Tuning an antibody against nitrogen regulatory protein P-II

Target, nitrogen regulatory protein P-II: MRMITAIIRPHKYDELRDALVALGIEGITKTQVAGFGRQRGQTEIYRGREYEVTDVPKLRIDVAVPSGMVDKALAEIEKVTHTGKIGDGKIFVTPLERVIRIRTGEQNENALD

Starting antibody Fv: VH: QVQLKESGPGLVAPSQSLSITCTVSGFSLDTQPYNWVRQPPGKGLEWLGMIDTDGRTAYNSALKSRLSISKDNSKSQVFLKMNSLHTDDTARYYCARKYLSGLEYWGQGTTLTVSS VL: DIQMTQSPASLSASVGETVTITCRASGNVYNTVAWYQQKQGKSPQLLVYYNTVLADGVPSRFSGSGSGTQYSLKINSLQPEDFGSYYCQHTLSTPYTFGGGTKLEIK

The two are predicted to dock like this:
């Protein structure tokens, strides 16, 4: 069992959601975040001076997947979200010790299907 | 349609330098890493090095003192330079575009013979 | 650097048989393993990436499996067009080392 966390460009979300649903992954958590990194923000002019905007809106996408789905999910997320430009984000993979479906009490991989 | 095509000198004397050009069509060089791989006659594949989208390079540890990889995004070209050639450097040299965790697109390769 | 130890070095099998080629990594590669087929006189072709994901156009009789340091390529119902050489590679971190290769010969 793994948690896959992807920090992505916001405009990629709809395509990513559809791709993950097509793989059978329907539990998607979306969080609005801001990122700072190498993608230097837009330059803005205010009162005749240039300013850099360094924080950029991103989306954090969390999906918990069974171990047998991890390879396919990672490949699909990278495929959909990739542009090759600075600011594409990152994918983090974290092991999950326990998963519990709140409604039913189902445990671990039974809670992910 | 993506195509990669290697061009090089064919025959070079020992101790001289190799320069091979990979010409890429169908993709921009700033969207994916490019790799160099060689194959001596009758032997396996050997990874030589790569250049990332931002121009960072990495090299085969045993060969890194003799290797240089660069690119010209405006010409859609990736370059391999190898110094101090030995007869053991005789091989077919490939460029390949990395996609996700694999080398998805390969050129046809170009043969280098290092001979007195 | 992570080394890939591929076995067997050569393999003979009949059409219709199932064969398995293995690669052992000298350290955990986190499923970042690719498999290539190379026919005589041709460039390598990607079969599998991310350990288990088939490249476009690859028949479903090919499958990758494994985790940690142990990985395998399986070819079910071997066909005449499957003969050639096979290579594994890890792409966890540079250098992206290849296995030594397996020559698959059809009886």
């Amino acid at each position: 069992m793994r948690m896959i966390t992807a920090i992505i460009r916001p405009h990629k979300y709809d395509e990513l959601r559809d791709a993950l649903v097509a793989l059978g992954i329907e539990g998607i958590t979306k969080t609005q975040v801001a990122g700072f990194g190498r993608q230097r923000g837009q330059t803005e002019i205010y009162r005749g001076r240039e300013y850099e905007v360094t924080d950029v809106p991103k989306l954090r996408i969390d999906v918990a997947v069974p171990s047998g789905m991890v390879d396919k999910a990672l490949a699909e997320i990278e495929k959909v979200t990739h542009t090759g430009k600075i600011g594409d984000g990152k994918i983090f993979v974290t092991p999950l010790e326990r998963v519990i479906r709140i409604r039913t009490g189902e445990q671990n991989e039974n809670a992910l299907d | 349609q993506v195509q990669l095509k290697e061009s090089g000198p064919g025959l070079v004397a020992p101790s001289q330098s190799l320069s091979i050009t990979c010409t890429v069509s169908g993709f921009s060089l700033d969207t994916q890493p490019y790799n160099w791989v060689r194959q001596p006659p009758g032997k396996g594949l050997e990874w030589l090095g790569m250049i990332d989208t931002d121009g960072r390079t990495a090299y085969n540890s045993a060969l890194k003192s003799r290797l240089s990889i660069s690119k010209d995004n405006s010409k859609s070209q990736v370059f391999l330079k190898m110094n101090s050639l030995h007869t053991d450097d005789t091989a077919r040299y490939y460029c390949a575009r990395k996609y996700l965790s694999g080398l998805e697109y390969w050129g046809q390769g170009t043969t280098l013979t290092v001979s007195s | 650097d992570i080394q890939m130890t591929q076995s067997p070095a050569s393999l003979s099998a009949s059409v219709g048989e199932t064969v398995t080629i293995t690669c052992r990594a000298s350290g955990n590669v986190y499923n970042t393993v690719a498999w290539y087929q190379q026919k005589q006189g041709k460039s390598p072709q990607l079969l599998v990436y991310y350990n288990t994901v088939l490249a476009d156009g690859v028949p479903s009789r090919f499958s990758g499996s494994g985790s940690g340091t142990q990985y395998s390529l399986k070819i079910n119902s071997l066909q005449p067009e499957d003969f050639g050489s096979y290579y594994c590679q890890h792409t966890l971190s540079t250098p992206y080392t290849f296995g030594g290769g397996t020559k698959l010969e059809i009886k």

The site spans a target helix carrying Asp71, Lys72, Ala75, Glu78 and Lys79, the following loop from His82 to Lys85, and Arg38 on another loop. At the outset, the antibody's light chain (LC) lies along the helix, while its heavy chain (HC) reaches Glu78 and the His82 loop. Antibody residues are labelled HC or LC and numbered sequentially along each chain; unlabelled residues are the target's. However plausible they look, all structures and binding effects here are computed, not measured.

The predicted binding outcome for HC Q32E + LC T52S, compared with the starting design, is a gain. HC Glu32, in CDR-H1, rests against His82 and hydrogen bonds to it, as the glutamine did. LC Ser52, in CDR-L2, drops a methyl group but keeps the hydrogen bond to Asp71. A carboxylate may be a stronger partner for histidine, but the contacts are unchanged and neither mutation can be credited alone. This variant becomes the current lead.

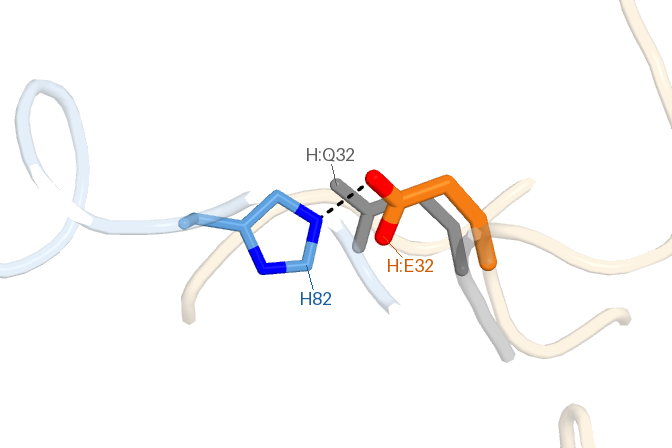
HC Q32E beside target His82, with the old side chain in gray, the new one in orange and the target in blue. Only one of the repeated predictions is pictured each time, with dashes for its possible hydrogen bonds; the discussion ignores those that don't recur across predictions.

Relative to the current lead, HC E32D + HC Y99D greatly weakens the predicted association. HC Glu32 was bonded to His82, and HC Tyr99, in CDR-H3, brushed Lys79 and His82; the variant cannot be placed reliably on the target. Aspartate may be too short at the first position, and at the second it trades a broad ring for a negative charge near acidic Glu78. Either could be responsible.

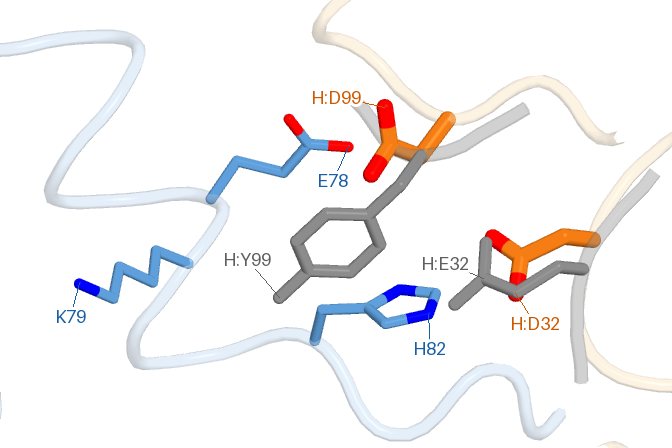
HC E32D + HC Y99D with target Glu78, Lys79 and His82.

Modelling HC R56S + LC S52T gives severely impaired binding. HC Arg56, in CDR-H2, had no lasting target contact, and LC Ser52 was bonded to Asp71. No dependable binding geometry emerges. Since threonine made that same bond in the starting design, the contacts do not explain the result.

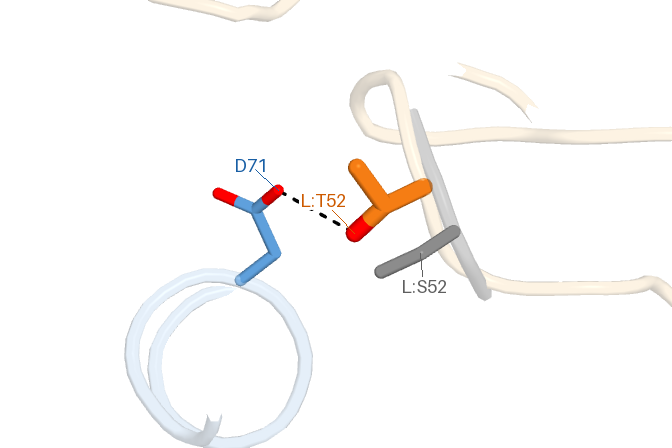
LC S52T beside target Asp71.

Introducing LC Y50F sharply lowers the predicted affinity. LC Tyr50, in CDR-L2, lies against Ala75 and hydrogen bonds to Glu78, whereas the phenylalanine variant finds no convincing placement. Only the hydroxyl has been removed, which suggests that its bond to Glu78 helps anchor the antibody on the helix.

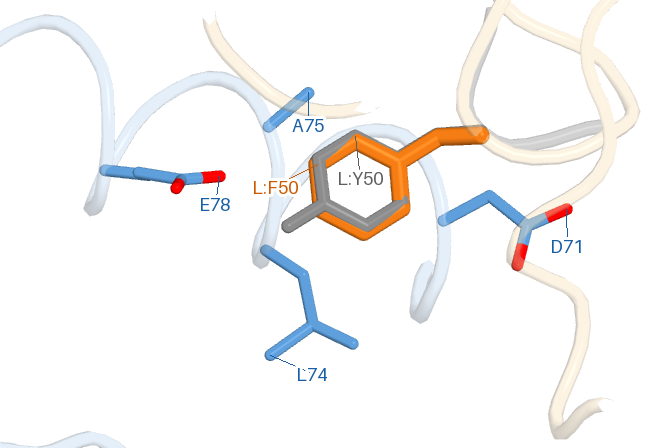
LC Y50F with target Asp71, Leu74, Ala75 and Glu78.

The HC T31Q + HC E32L variant's affinity is estimated to be lower than the current lead's. In this comparison HC Thr31 only skims the His82 loop, while HC Gln31 makes a backbone hydrogen bond to His82. HC Leu32 still sits against the histidine but cannot hydrogen bond through its side chain as glutamate did. Losing that polar partner is a plausible cost, though the pair does not isolate it.

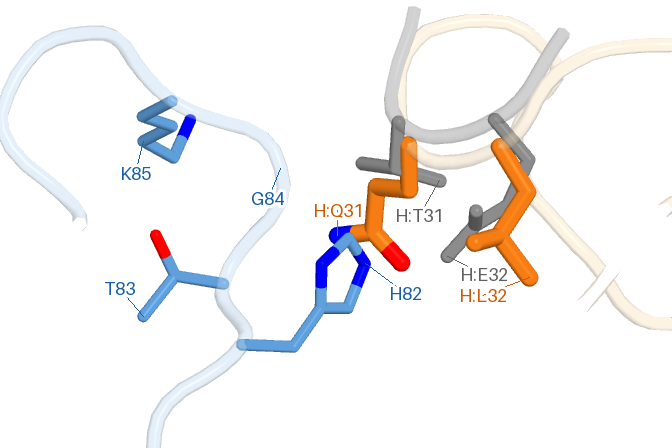
HC T31Q + HC E32L with target His82, Thr83, Gly84 and Lys85.

For LC Y49V, the computed outcome against the current lead is a gain in binding. This framework tyrosine only grazed Ala75, and the smaller valine makes no regular contact at all. Next door, however, LC Tyr50 now presses against Glu78 as well as bonding to it. Removing a bulky neighbor may let that ring settle more closely onto the helix. The mutation joins the current lead.

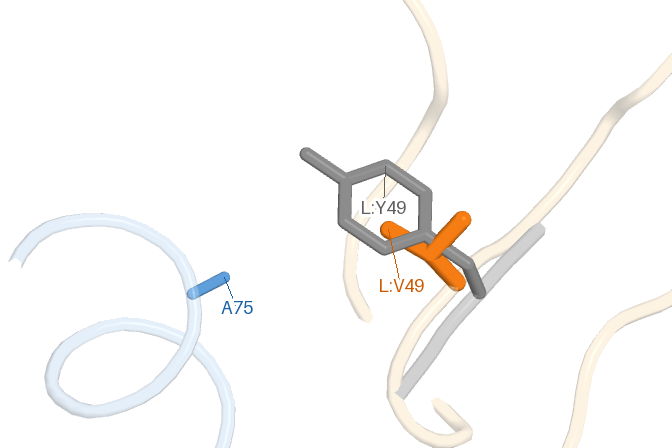
LC Y49V near target Ala75.

HC Y99L leaves the predicted association much weaker than the current lead's. The tyrosine lightly touched Lys79, and the leucine lightly touches His82 instead. LC Tyr50 picks up contacts with Asp71 and Leu74, hinting that the antibody has shifted. Such faint contacts hardly explain so large a loss; perhaps the aromatic ring supports the shape of CDR-H3.

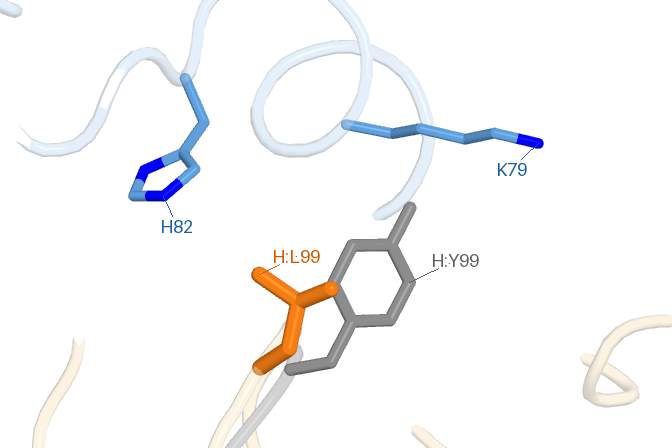
HC Y99L with target Lys79 and His82.

With LC Y50I, the model reports heavily impaired binding. The tyrosine covered Ala75 and Glu78 and bonded to the latter; with isoleucine, the antibody's position becomes uncertain. A branched hydrocarbon offers neither a flat ring nor a hydroxyl, consistent with the phenylalanine result that hydrophobic bulk alone is insufficient here.

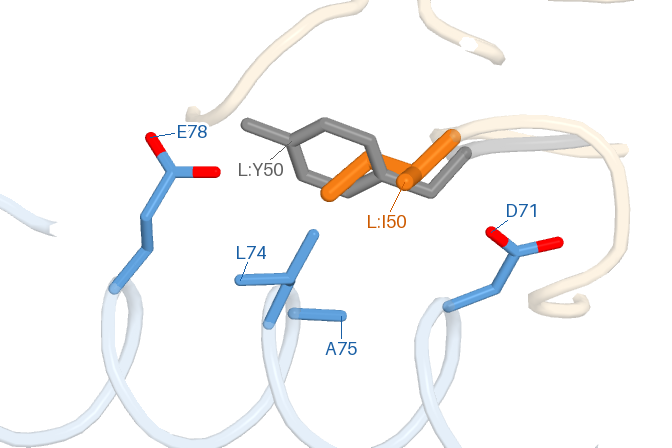
LC Y50I with target Asp71, Leu74, Ala75 and Glu78.

Introducing HC E104Q keeps the predicted affinity about where it was. Neither glutamate nor glutamine at this CDR-H3 position engages the target, so removing the charge seems to matter little. The current lead retains glutamate.

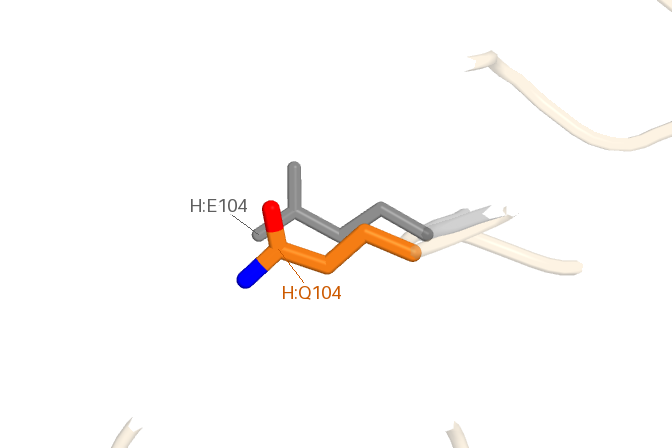
HC E104Q, with no target residue close enough to be drawn.

Affinity for HC D30P + LC Y50G is estimated to fall below that of the current lead. Proline removes the salt bridge between HC Asp30, in CDR-H1, and Lys85, and the neighboring backbone bond from HC Thr31 to His82 also disappears. LC Gly50 gives up the tyrosine's hold on Ala75 and Glu78, merely brushing Asp71. Both chains lose contacts, though these do not explain why the drop is milder than with phenylalanine or isoleucine at LC position 50.

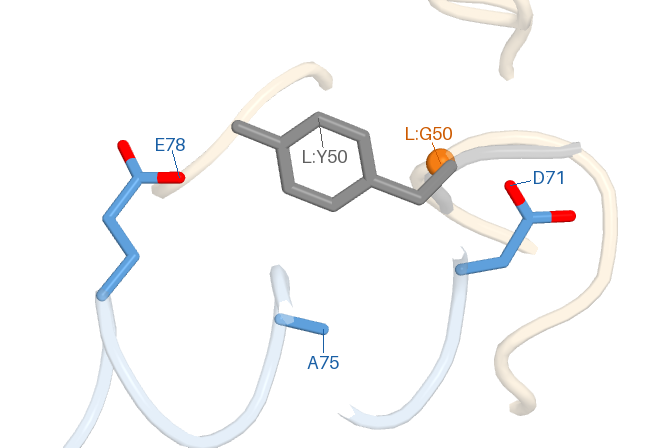
LC Y50G with target Asp71, Ala75 and Glu78.

The predicted outcome for HC L100N, set against the current lead, is a large loss. HC Leu100, in CDR-H3, leans on Glu78, and the asparagine variant has no well-defined binding position. Glutamate has a hydrocarbon stem beneath its charged tip, and leucine probably covers that surface better than a polar amide can.

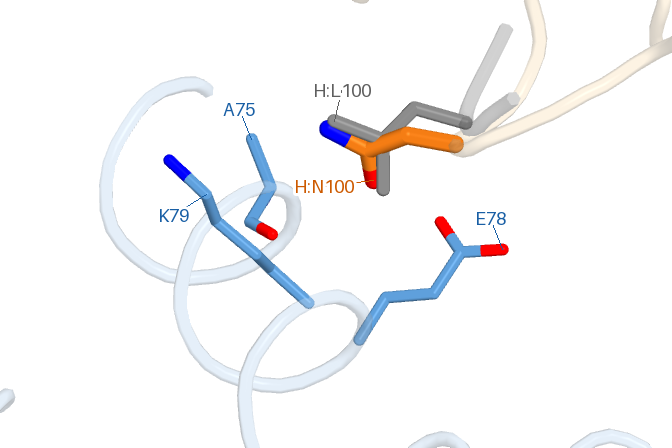
HC L100N with target Ala75, Glu78 and Lys79.

Relative to the current lead, HC D30E + HC T53N strengthens the modelled association. HC Glu30 loses the aspartate's salt bridge to Lys85 and just grazes Gly84. In CDR-H2, where HC Thr53 only skirted Gly84, asparagine hydrogen bonds to its backbone. Glycine leaves its backbone accessible, so a longer polar side chain suits this spot. The new bond may outweigh the lost salt bridge, but the mutations are not tested separately. Both enter the current lead.

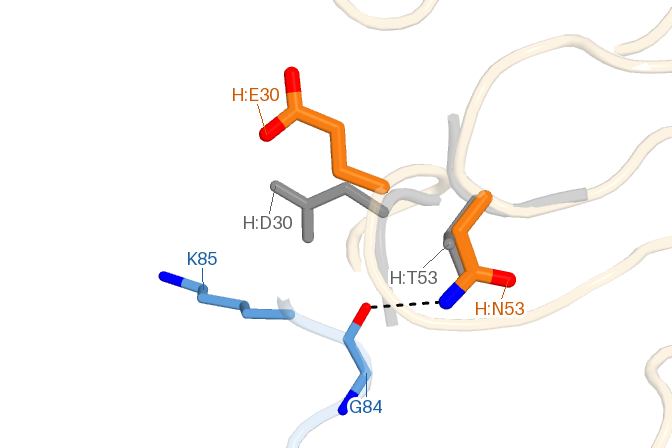
HC D30E + HC T53N with target Gly84 and Lys85.

The model's verdict on HC T31H is essentially unaltered binding. The threonine's backbone hydrogen bond to His82 gives way to a histidine lying against Gly84 and Lys85. The exchange appears roughly even, and threonine stays.

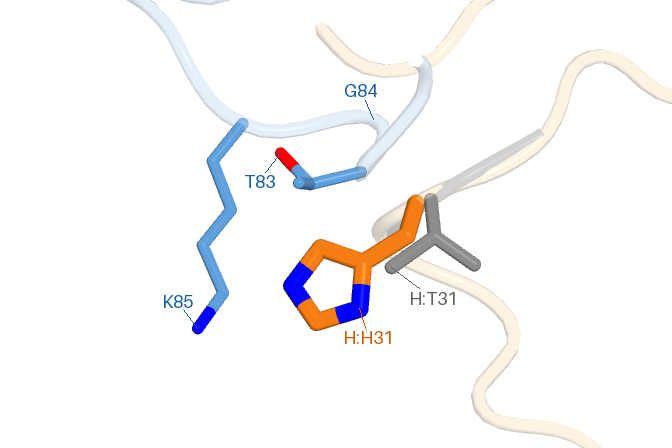
HC T31H with target Thr83, Gly84 and Lys85.

Introducing HC R56M + LC N31L lowers the predicted affinity steeply. HC Arg56 sat near the similarly charged Arg38, while LC Asn31, in CDR-L1, nestled against Asp71 and hydrogen bonded to it. The variant cannot be confidently positioned. Methionine should ease the repulsion, but leucine would put a greasy group beside a carboxylate. That is a likely cost, although the other variant lacking HC Arg56 also fared very poorly, so that mutation may contribute.

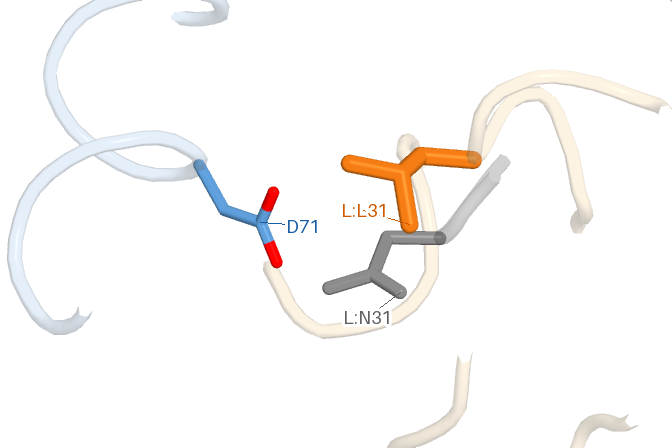
LC N31L beside target Asp71.

Tried again on the updated background, HC Y99L has an estimated affinity far below the current lead's. The tyrosine's light touch on Lys79 is lost, leucine makes no consistent contact, and HC Leu100 now meets Lys79. The repeated result supports an indirect structural role for HC Tyr99.

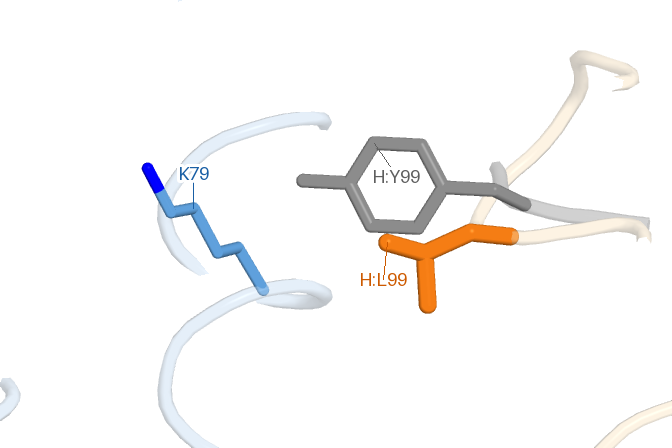
HC Y99L beside target Lys79.

The best design overall carries HC D30E + HC Q32E + HC T53N + LC Y49V + LC T52S. It is predicted to bind far better than the start, with moderate confidence in the modelled interface.

Final antibody Fv: VH: QVQLKESGPGLVAPSQSLSITCTVSGFSLETEPYNWVRQPPGKGLEWLGMIDNDGRTAYNSALKSRLSISKDNSKSQVFLKMNSLHTDDTARYYCARKYLSGLEYWGQGTTLTVSS VL: DIQMTQSPASLSASVGETVTITCRASGNVYNTVAWYQQKQGKSPQLLVVYNSVLADGVPSRFSGSGSGTQYSLKINSLQPEDFGSYYCQHTLSTPYTFGGGTKLEIK

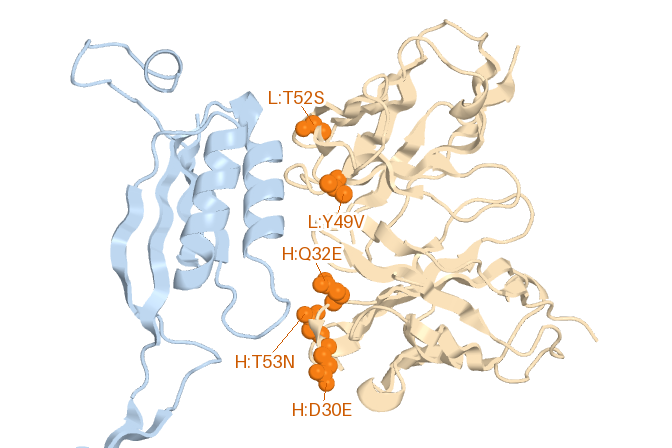
The final complex, with the target in pale blue, the antibody in pale orange and side chains that differ from the start as orange spheres.

On the helix, the predictions favor small polar partners around Asp71, supplied by LC Asn31, Asn51 and Ser52, with LC Val53 covering Asp71, Lys72 and Ala75. Ala75 and Glu78 call for the ring and hydroxyl of LC Tyr50 and the hydrophobic surface of HC Leu100, helped by a smaller residue at LC position 49. On the loops, the favored design offers HC Glu32 and the HC Thr31 backbone to His82, HC Asn53 to the Gly84 backbone, and HC Asp54 as a salt-bridge partner for Arg38.

The predictions argue against replacing LC Tyr50, making HC Leu100 polar, or swapping the hydrogen bonding side chains facing Asp71 and His82 for hydrophobic ones, though that last evidence comes from paired mutations. They also favor leaving HC Tyr99 alone, and more tentatively HC Arg56, however dispensable their contacts look.